# Nanobody swaps against a mycobacterial AB hydrolase-1 domain-containing protein

The surface covered by the binder spanned a helix, a neighbouring strand and the loop between them, mixing small hydrophobic side chains with charged ones. It belonged to an AB hydrolase-1 domain-containing protein from Mycobacterium, and the binder was a 122-residue nanobody. All structures and binding effects here were computed, not measured, and may be mistaken.

Target sequence: MISNLVLVHGGGMGAWVWDQTVAALATRTDRVRCLAVDVPGCGTKRGRDTSSLDVDDIADELVREIVAVGMEHVVVVGRS

Starting nanobody: EVQLQASGGGFVQPGGSLRLSCAASGATVSTLLIGWFRQAPGKEREFVSAISSGSGDTHYYADSVKGRFTISRDNSKNTVYLQMNSLRAEDTATYYCAWFRREGYYYSWSYWGQGTQVTVSS

Predicted complex (target, then binder):
């Protein structure tokens, strides 16, 4: 069974923080598919004005990215 | 386009040794790991070993091969090696190399080649 994980970084970071963790996971199983996203204003989304975004706007953007890659029934993993 | 060529397989008696090579050609892409998998007939593909492609030499081994196999790389030749010692009949399989990388937000093992057959038999 393939498990779909969506990885959300903590404040001031970007999707890249997950590289080492996912690499270690990849040596233990090939049954997990990982997507590491950037929160608006972070990582590849740096330089945006996010002052007018609320929590719902951020969640909507992330959901759109998850749907665009065709993942369903995902587990969301975060870190603070 | 990246192409990976696995080579070095063959027939060997139990207790023998083989050295597999995984050479890359084509466009350069960033990777996190370069690794080896194997698949015996009727079985699922299983992880064997991997090495980090960045600074810091992190080496990974499946429990079944730890202490017998050694992974290494030669960056000048763009090649990763798997030294297989103390080979056993259960090591018989087709061995494949692949690159673990992140494309955008996705992580995957990619660029699987044809593989190289290793047969350990008395």
């Amino acid at each position: 069974m393939i498990s779909n994980l969506v990885l959300v970084h903590g404040g001031g970071m970007g999707a890249w923080v997950w590289d080492q963790t996912v690499a270690a996971l990849a040596t233990r199983t090939d049954r997990v598919r990982c997507l590491a996203v950037d929160v608006p204003g972070c990582g590849t989304k740096r330089g945006r004005d996010t002052s007018s975004l609320d929590v719902d706007d951020i969640a909507d953007e992330l959901v759109r990215e998850i749907v665009a890659v065709g993942m369903e029934h995902v587990v969301v993993v975060g870190r603070s | 386009e990246v192409q990976l060529q696995a080579s070095g397989g063959g027939f060997v008696q139990p207790g023998g040794s083989l050295r597999l090579s995984c050479a890359a050609s084509g466009a350069t892409v960033s990777t996190l790991l370069i690794g080896w998998f194997r698949q015996a007939p009727g079985k699922e593909r299983e992880f064997v070993s991997a090495i980090s492609s960045g600074s810091g030499d992190t080496h990974y081994y499946a429990d079944s091969v730890k202490g017998r196999f050694t992974i290494s790389r030669d960056n000048s030749k763009n090649t990763v090696y798997l030294q297989m010692n103390s080979l056993r009949a259960e090591d018989t399989a087709t061995y494949y190399c692949a690159w673990f990388r992140r494309e955008g937000y996705y992580y995957s093992w990619s660029y699987w080649g044809q593989g190289t057959q290793v047969t350990v038999s008395s």

Positions were numbered sequentially along each chain, not by an antibody scheme. Each step was made on the best design so far and compared with it.

## Step 1: L to G at position 33, Y to R at position 106

These swaps, in CDR1 and CDR3 respectively, were expected to hurt binding. They removed a hydrophobic side chain and exchanged a ring for a positive charge. Neither the starting design nor the variant had a reliable placement on the target, so contacts could not explain the result.

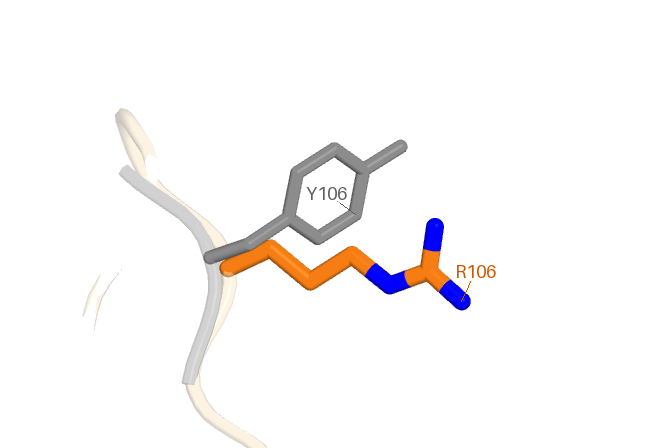
Y to R at position 106, with the old binder overlaid on the new pose and no target residue near enough to draw; close-ups show old side chains in gray, new ones in orange and target residues in blue. Dashes in these pictures mark polar contacts in a single prediction; the text counts only contacts that most of the models share.

## Step 2: Y to I at position 105

Putting a branched aliphatic side chain at this CDR3 position left predicted binding about the same. The binder's placement remained uncertain, and the swap was not kept.

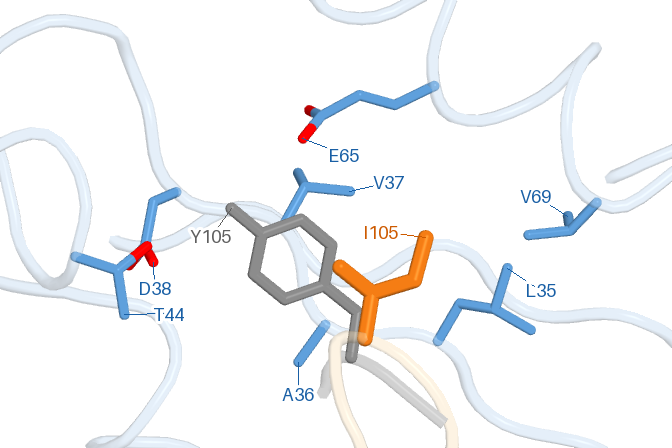
Y to I at position 105, near target L35, A36 and V37.

## Step 3: Y to W at position 106, Y to H at position 107

Changing these adjacent CDR3 rings gave a poorer predicted binder. One ring grew and the other became smaller and more polar, but there was no dependable pose to show which mattered.

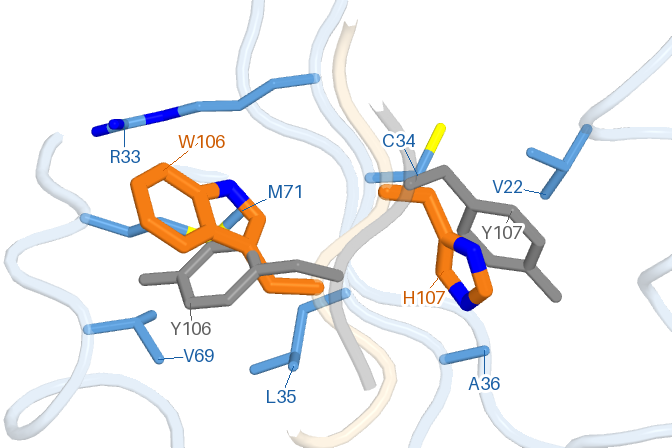
Y to W at position 106 and Y to H at position 107, with target V22, R33, C34 and L35.

## Step 4: L to G at position 33, R to K at position 102

This pair made binding less likely, by the model. The CDR3 swap preserved a positive charge, while the CDR1 swap again removed leucine. Glycine at 33 had now appeared in two unfavourable pairs, though never alone, and the pose was still unresolved.

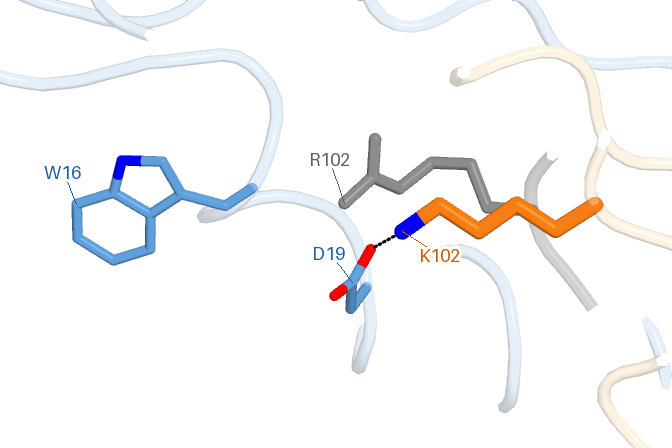
R to K at position 102, beside target W16 and D19.

## Step 5: W to L at position 109

The smaller CDR3 side chain was predicted to diminish binding. Leucine lacked both the broad ring and the hydrogen-bond donor of tryptophan, although no trustworthy contacts were available to explain the loss.

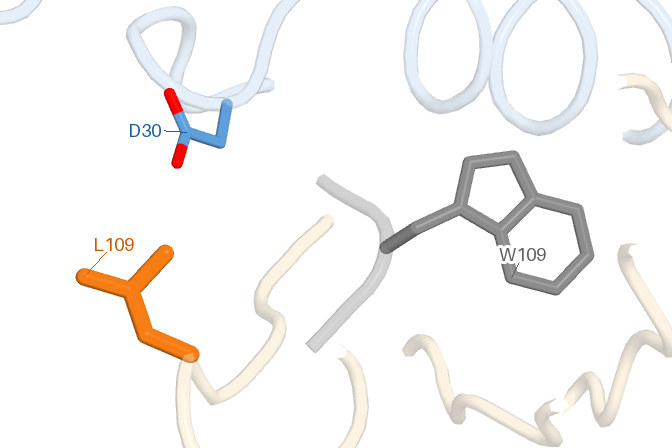
W to L at position 109 near target D30, with the old binder overlaid on the new pose.

## Step 6: A to P at position 50, Y to F at position 105

These swaps produced no clear predicted gain or loss. The variant did take a definite position, with P50 in CDR2 against target T27, and F105 touching target A36 and hydrogen bonding to it backbone to backbone. The starting design nevertheless remained the best design so far.

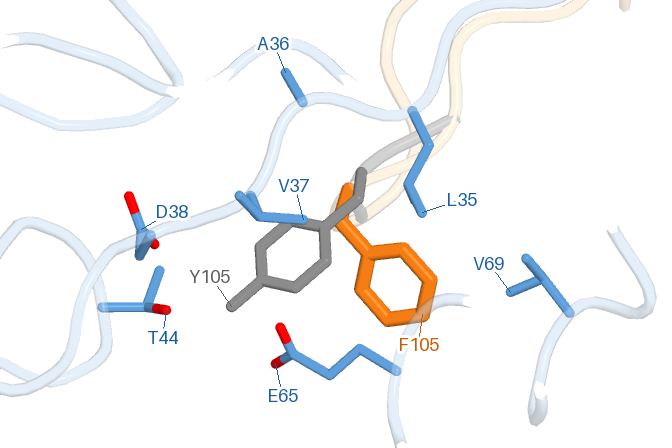
Y to F at position 105, with target L35, A36 and V37.

## Step 7: S to D at position 108

This single CDR3 swap was predicted to boost binding greatly. The binder went from an uncertain placement to a well-defined one, with D108 resting against R33 on the target's strand. A negative side chain plausibly suited that positive neighbour, although no salt bridge was modelled between them.

In this pose, binder Y105 and Y107 made backbone hydrogen bonds to target A36 and C34, laying CDR3 along the strand, while CDR1 met the helix. The variant became the best design so far.

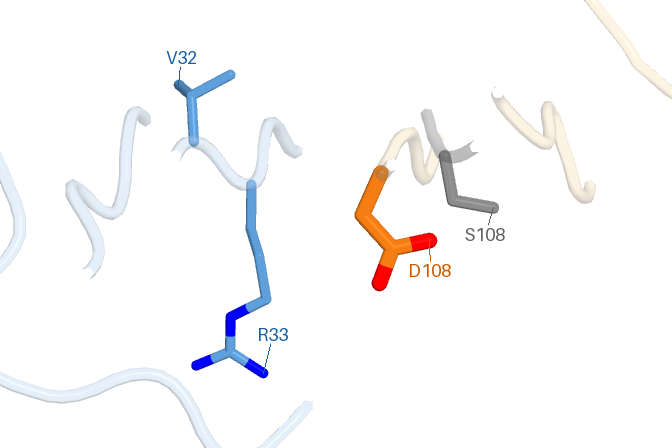
S to D at position 108, beside target V32 and R33.

## Step 8: L to D at position 33

Aspartate in this CDR1 position brought a large predicted loss. Leucine had leaned on A23 in the target's helix, whereas aspartate made no lasting contact. Binder L32 also lost its contact with A23, and binder R102 its packing against target D19. A short, charged side chain was probably a poor partner for alanine's methyl group.

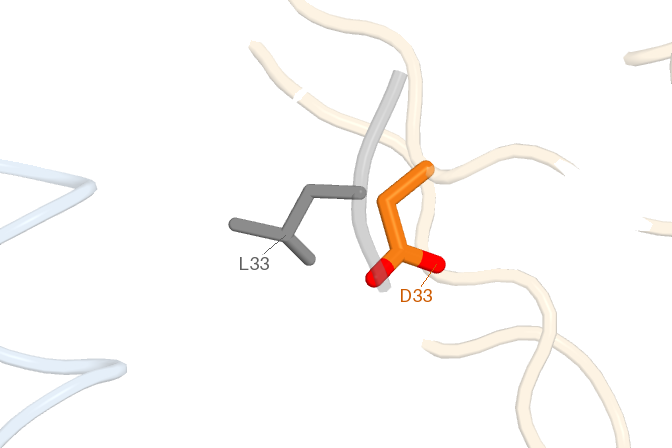
L to D at position 33, with the old binder overlaid on the new pose and no target residue within drawing distance.

## Step 9: L to H at position 33, Y to G at position 107

Together these swaps gave a much poorer predicted binder, with no reliable pose. Besides L33's contact with target A23, they removed the Y107 side chain, which had covered target V22 and C34 and hydrogen bonded to D19. Glycine's flexibility may also have disturbed the backbone pairing with C34, but the effects could not be separated.

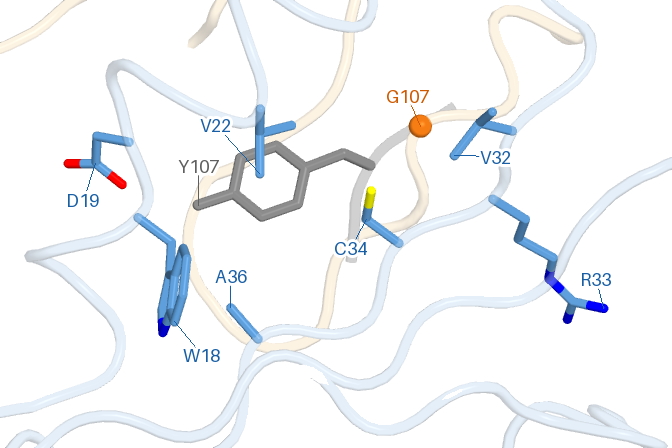
Y to G at position 107, with target D19, V22 and C34.

## Step 10: F to R at position 100, Y to R at position 105

Two arginines in CDR3 were expected to hurt badly. Binder F100 had lain over target V22 and A26, and Y105 against target A15, W16 and A36. The variant could no longer be placed with confidence, perhaps because these largely nonpolar patches offered little to compensate a buried charge.

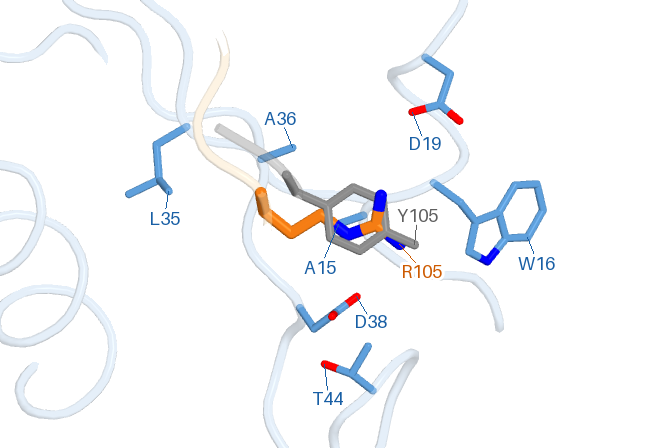
Y to R at position 105, with target A15, W16 and A36.

## Step 11: L to I at position 32, Y to F at position 107

These conservative swaps made the design far less likely to bind, by the model, and its pose became uncertain. In CDR1, L32 had touched target D19 and A23, and isoleucine moved its branch closer to the backbone. Phenylalanine at 107 lacked the hydroxyl needed for tyrosine's hydrogen bond to target D19. Either change could have been responsible.

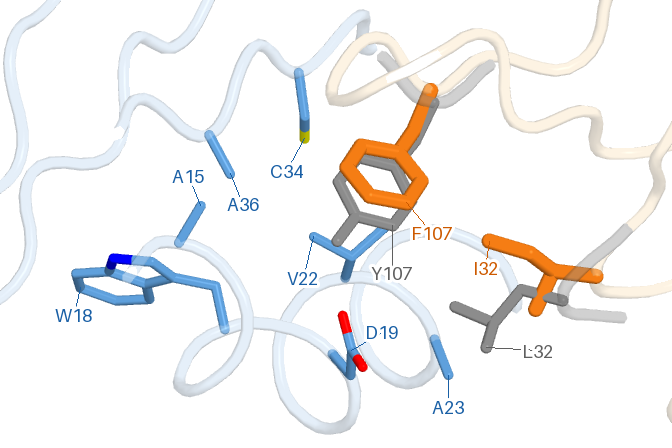
L to I at position 32 and Y to F at position 107, with target D19, V22, A23 and C34.

## Step 12: Y to M at position 105

Methionine was predicted to diminish binding. It kept the backbone hydrogen bond to target A36, but its side chain met L35 and V37 instead of A15, W16 and A36. Binder F100 and Y107 picked up contacts, while binder L32, F37 and D108 lost theirs with target A23, T29 and R33 respectively. The shift suggested that a ring at 105 helped seat this pose.

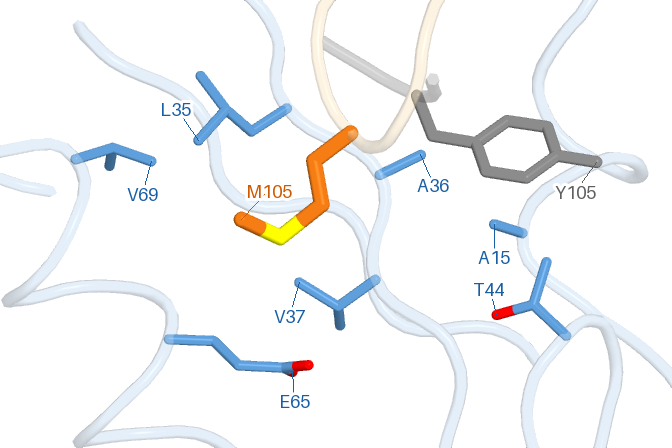
Y to M at position 105, with target A15, L35, A36 and V37.

## Step 13: W to F at position 109

A large predicted loss followed this swap, and the binder's placement became unreliable. Tryptophan had lain against target A26 and D30 and hydrogen bonded to the backbone of A26. Phenylalanine, like leucine in step 5, was smaller and had no side-chain donor, so both results pointed to a need for the indole's size, its NH, or both.

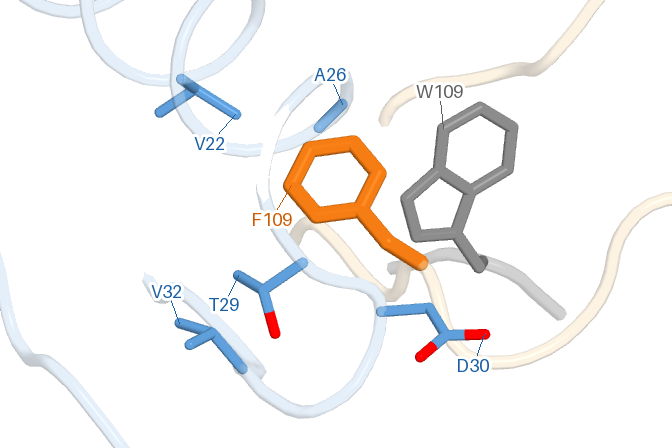
W to F at position 109, with target A26, T29 and D30.

## Step 14: L to G at position 32

Removing this CDR1 side chain was expected to hurt considerably. Glycine made no consistent contact where leucine had reached target D19 and A23, and binder R102 stopped packing against D19 too. The position seemed to need enough bulk to reach the helix.

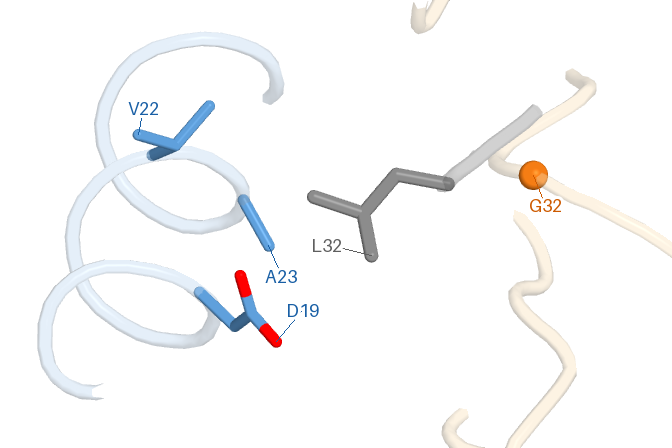
L to G at position 32, facing target D19, V22 and A23.

## Step 15: L to V at position 33

Valine gave a far poorer predicted binder. It was still hydrophobic, yet the defined pose disappeared, and with it leucine's contact with target A23. Taken with the aspartate result, this suggested that leucine's length and shape mattered as well as its nonpolar character.

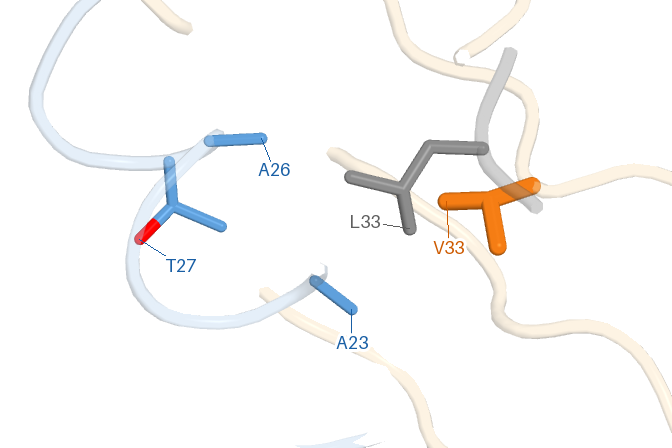
L to V at position 33, near target A23, A26 and T27.

## Step 16: L to Y at position 32, R to K at position 102

This pair was predicted to boost binding. Y32 retained leucine's contacts with target D19 and A23 and added a hydrogen bond to the backbone of D19. K102 kept the salt bridge to D19, though not arginine's packing, and framework Y60 gained contact with target A23.

The added hydrogen bond was a plausible reason, but neither swap was tried alone. Both were carried forward alongside D108 in the new best design so far.

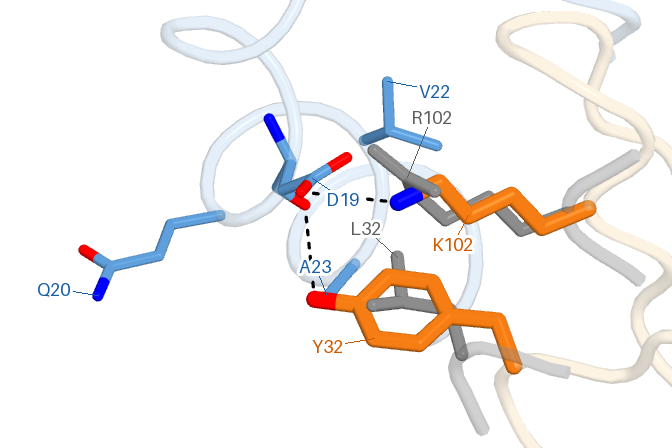
L to Y at position 32 and R to K at position 102, with target D19, Q20 and A23.

## Step 17: Y to N at position 105, Y to L at position 106

Replacing both rings led to a predicted loss. N105 kept the backbone pairing with target A36 and added another hydrogen bond to that backbone, but no longer touched A15 or W16. L106 stayed against target L35 and V69, exchanging M71 for R33. As with methionine at 105, leaving A15 and W16 may have been costly, although the swap at 106 could have contributed.

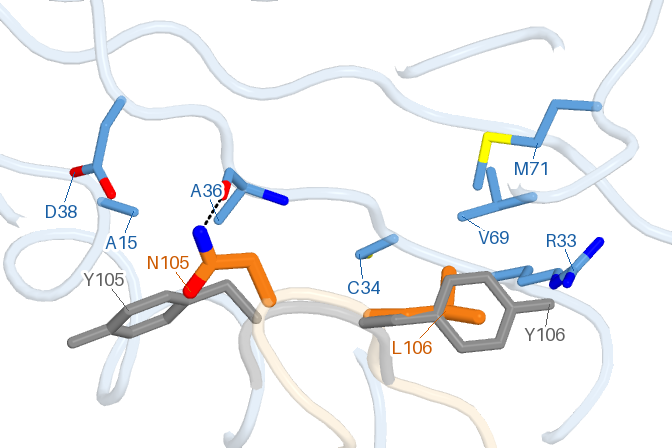
Y to N at position 105 and Y to L at position 106, with target A15, R33, A36 and V69.

## Step 18: F to I at position 100, Y to H at position 107

These swaps made binding much less likely, by the model, and left no settled pose. Both original rings had touched target V22, with F100 also meeting A26 and Y107 reaching C34 and D19. The smaller replacements may have left this patch between helix and strand poorly filled.

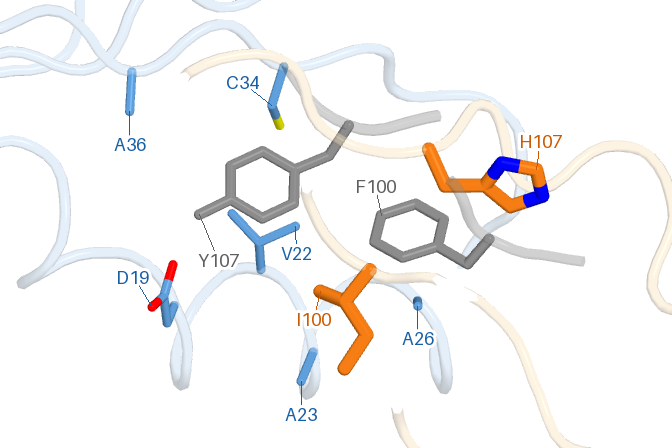
F to I at position 100 and Y to H at position 107, with target D19, V22, A26 and C34.

## Step 19: Y to F at position 105, Y to D at position 106

The resulting design was a better predicted binder. F105 preserved tyrosine's contacts with target A15, W16 and A36, including the backbone hydrogen bond. D106 gave up target V69 and M71, stayed against L35 and formed a salt bridge with R33. Elsewhere, framework E44 gained a salt bridge with target R31, while binder R101 came close to the like charge of target R33.

The new charge pairs probably outweighed that repulsion, although D106 was never tested alone. Both swaps were kept.

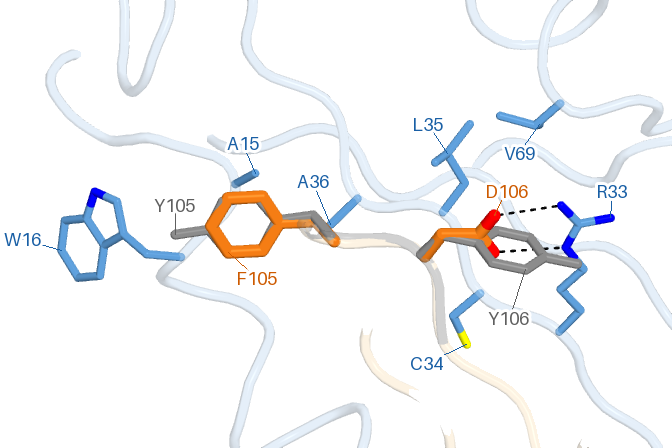
Y to F at position 105 and Y to D at position 106, with target A15, W16, R33, L35 and A36.

## The final design and what this target wants

The best design overall came from step 19 and carried Y32, K102, F105, D106 and D108. It was a far better predicted binder than the start, with a confidently modelled interface.

Final nanobody: EVQLQASGGGFVQPGGSLRLSCAASGATVSTYLIGWFRQAPGKEREFVSAISSGSGDTHYYADSVKGRFTISRDNSKNTVYLQMNSLRAEDTATYYCAWFRKEGFDYDWSYWGQGTQVTVSS

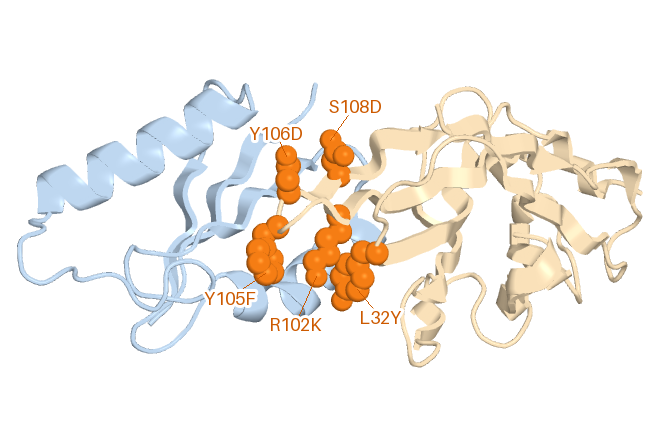
The final complex, with the target in pale blue, the binder in pale orange and side chains that differ from the start as orange spheres.

Along the target's strand, the predictions favoured a CDR3 paired by its backbone with C34 and A36, with acidic side chains near target R33. Aspartate at binder position 108 was the only swap to give a predicted gain by itself, and aspartate at 106 supplied a salt bridge. Position 105 was best served by an aromatic ring against target A15 and W16, with no apparent need for a hydroxyl.

On the target's helix, the predictions favoured bulky binder side chains: L33 against A23, F100 over V22 and A26, and W109 at the backbone of A26. Target D19 drew hydrogen bonds from binder Y32 and Y107 and a salt bridge from K102. Around the target's loop, framework F37 and W112 added packing, while E44 and R45 paired with target R31 and D30, though none of these was varied.

The predictions argued against shrinking binder positions 32, 33 or 109, or placing charge against the nonpolar patches. Every variant that changed F100 or Y107 was also a poorer predicted binder, although those swaps always came with another. Even mild changes, such as L to V at position 33 and W to F at position 109, brought large predicted losses.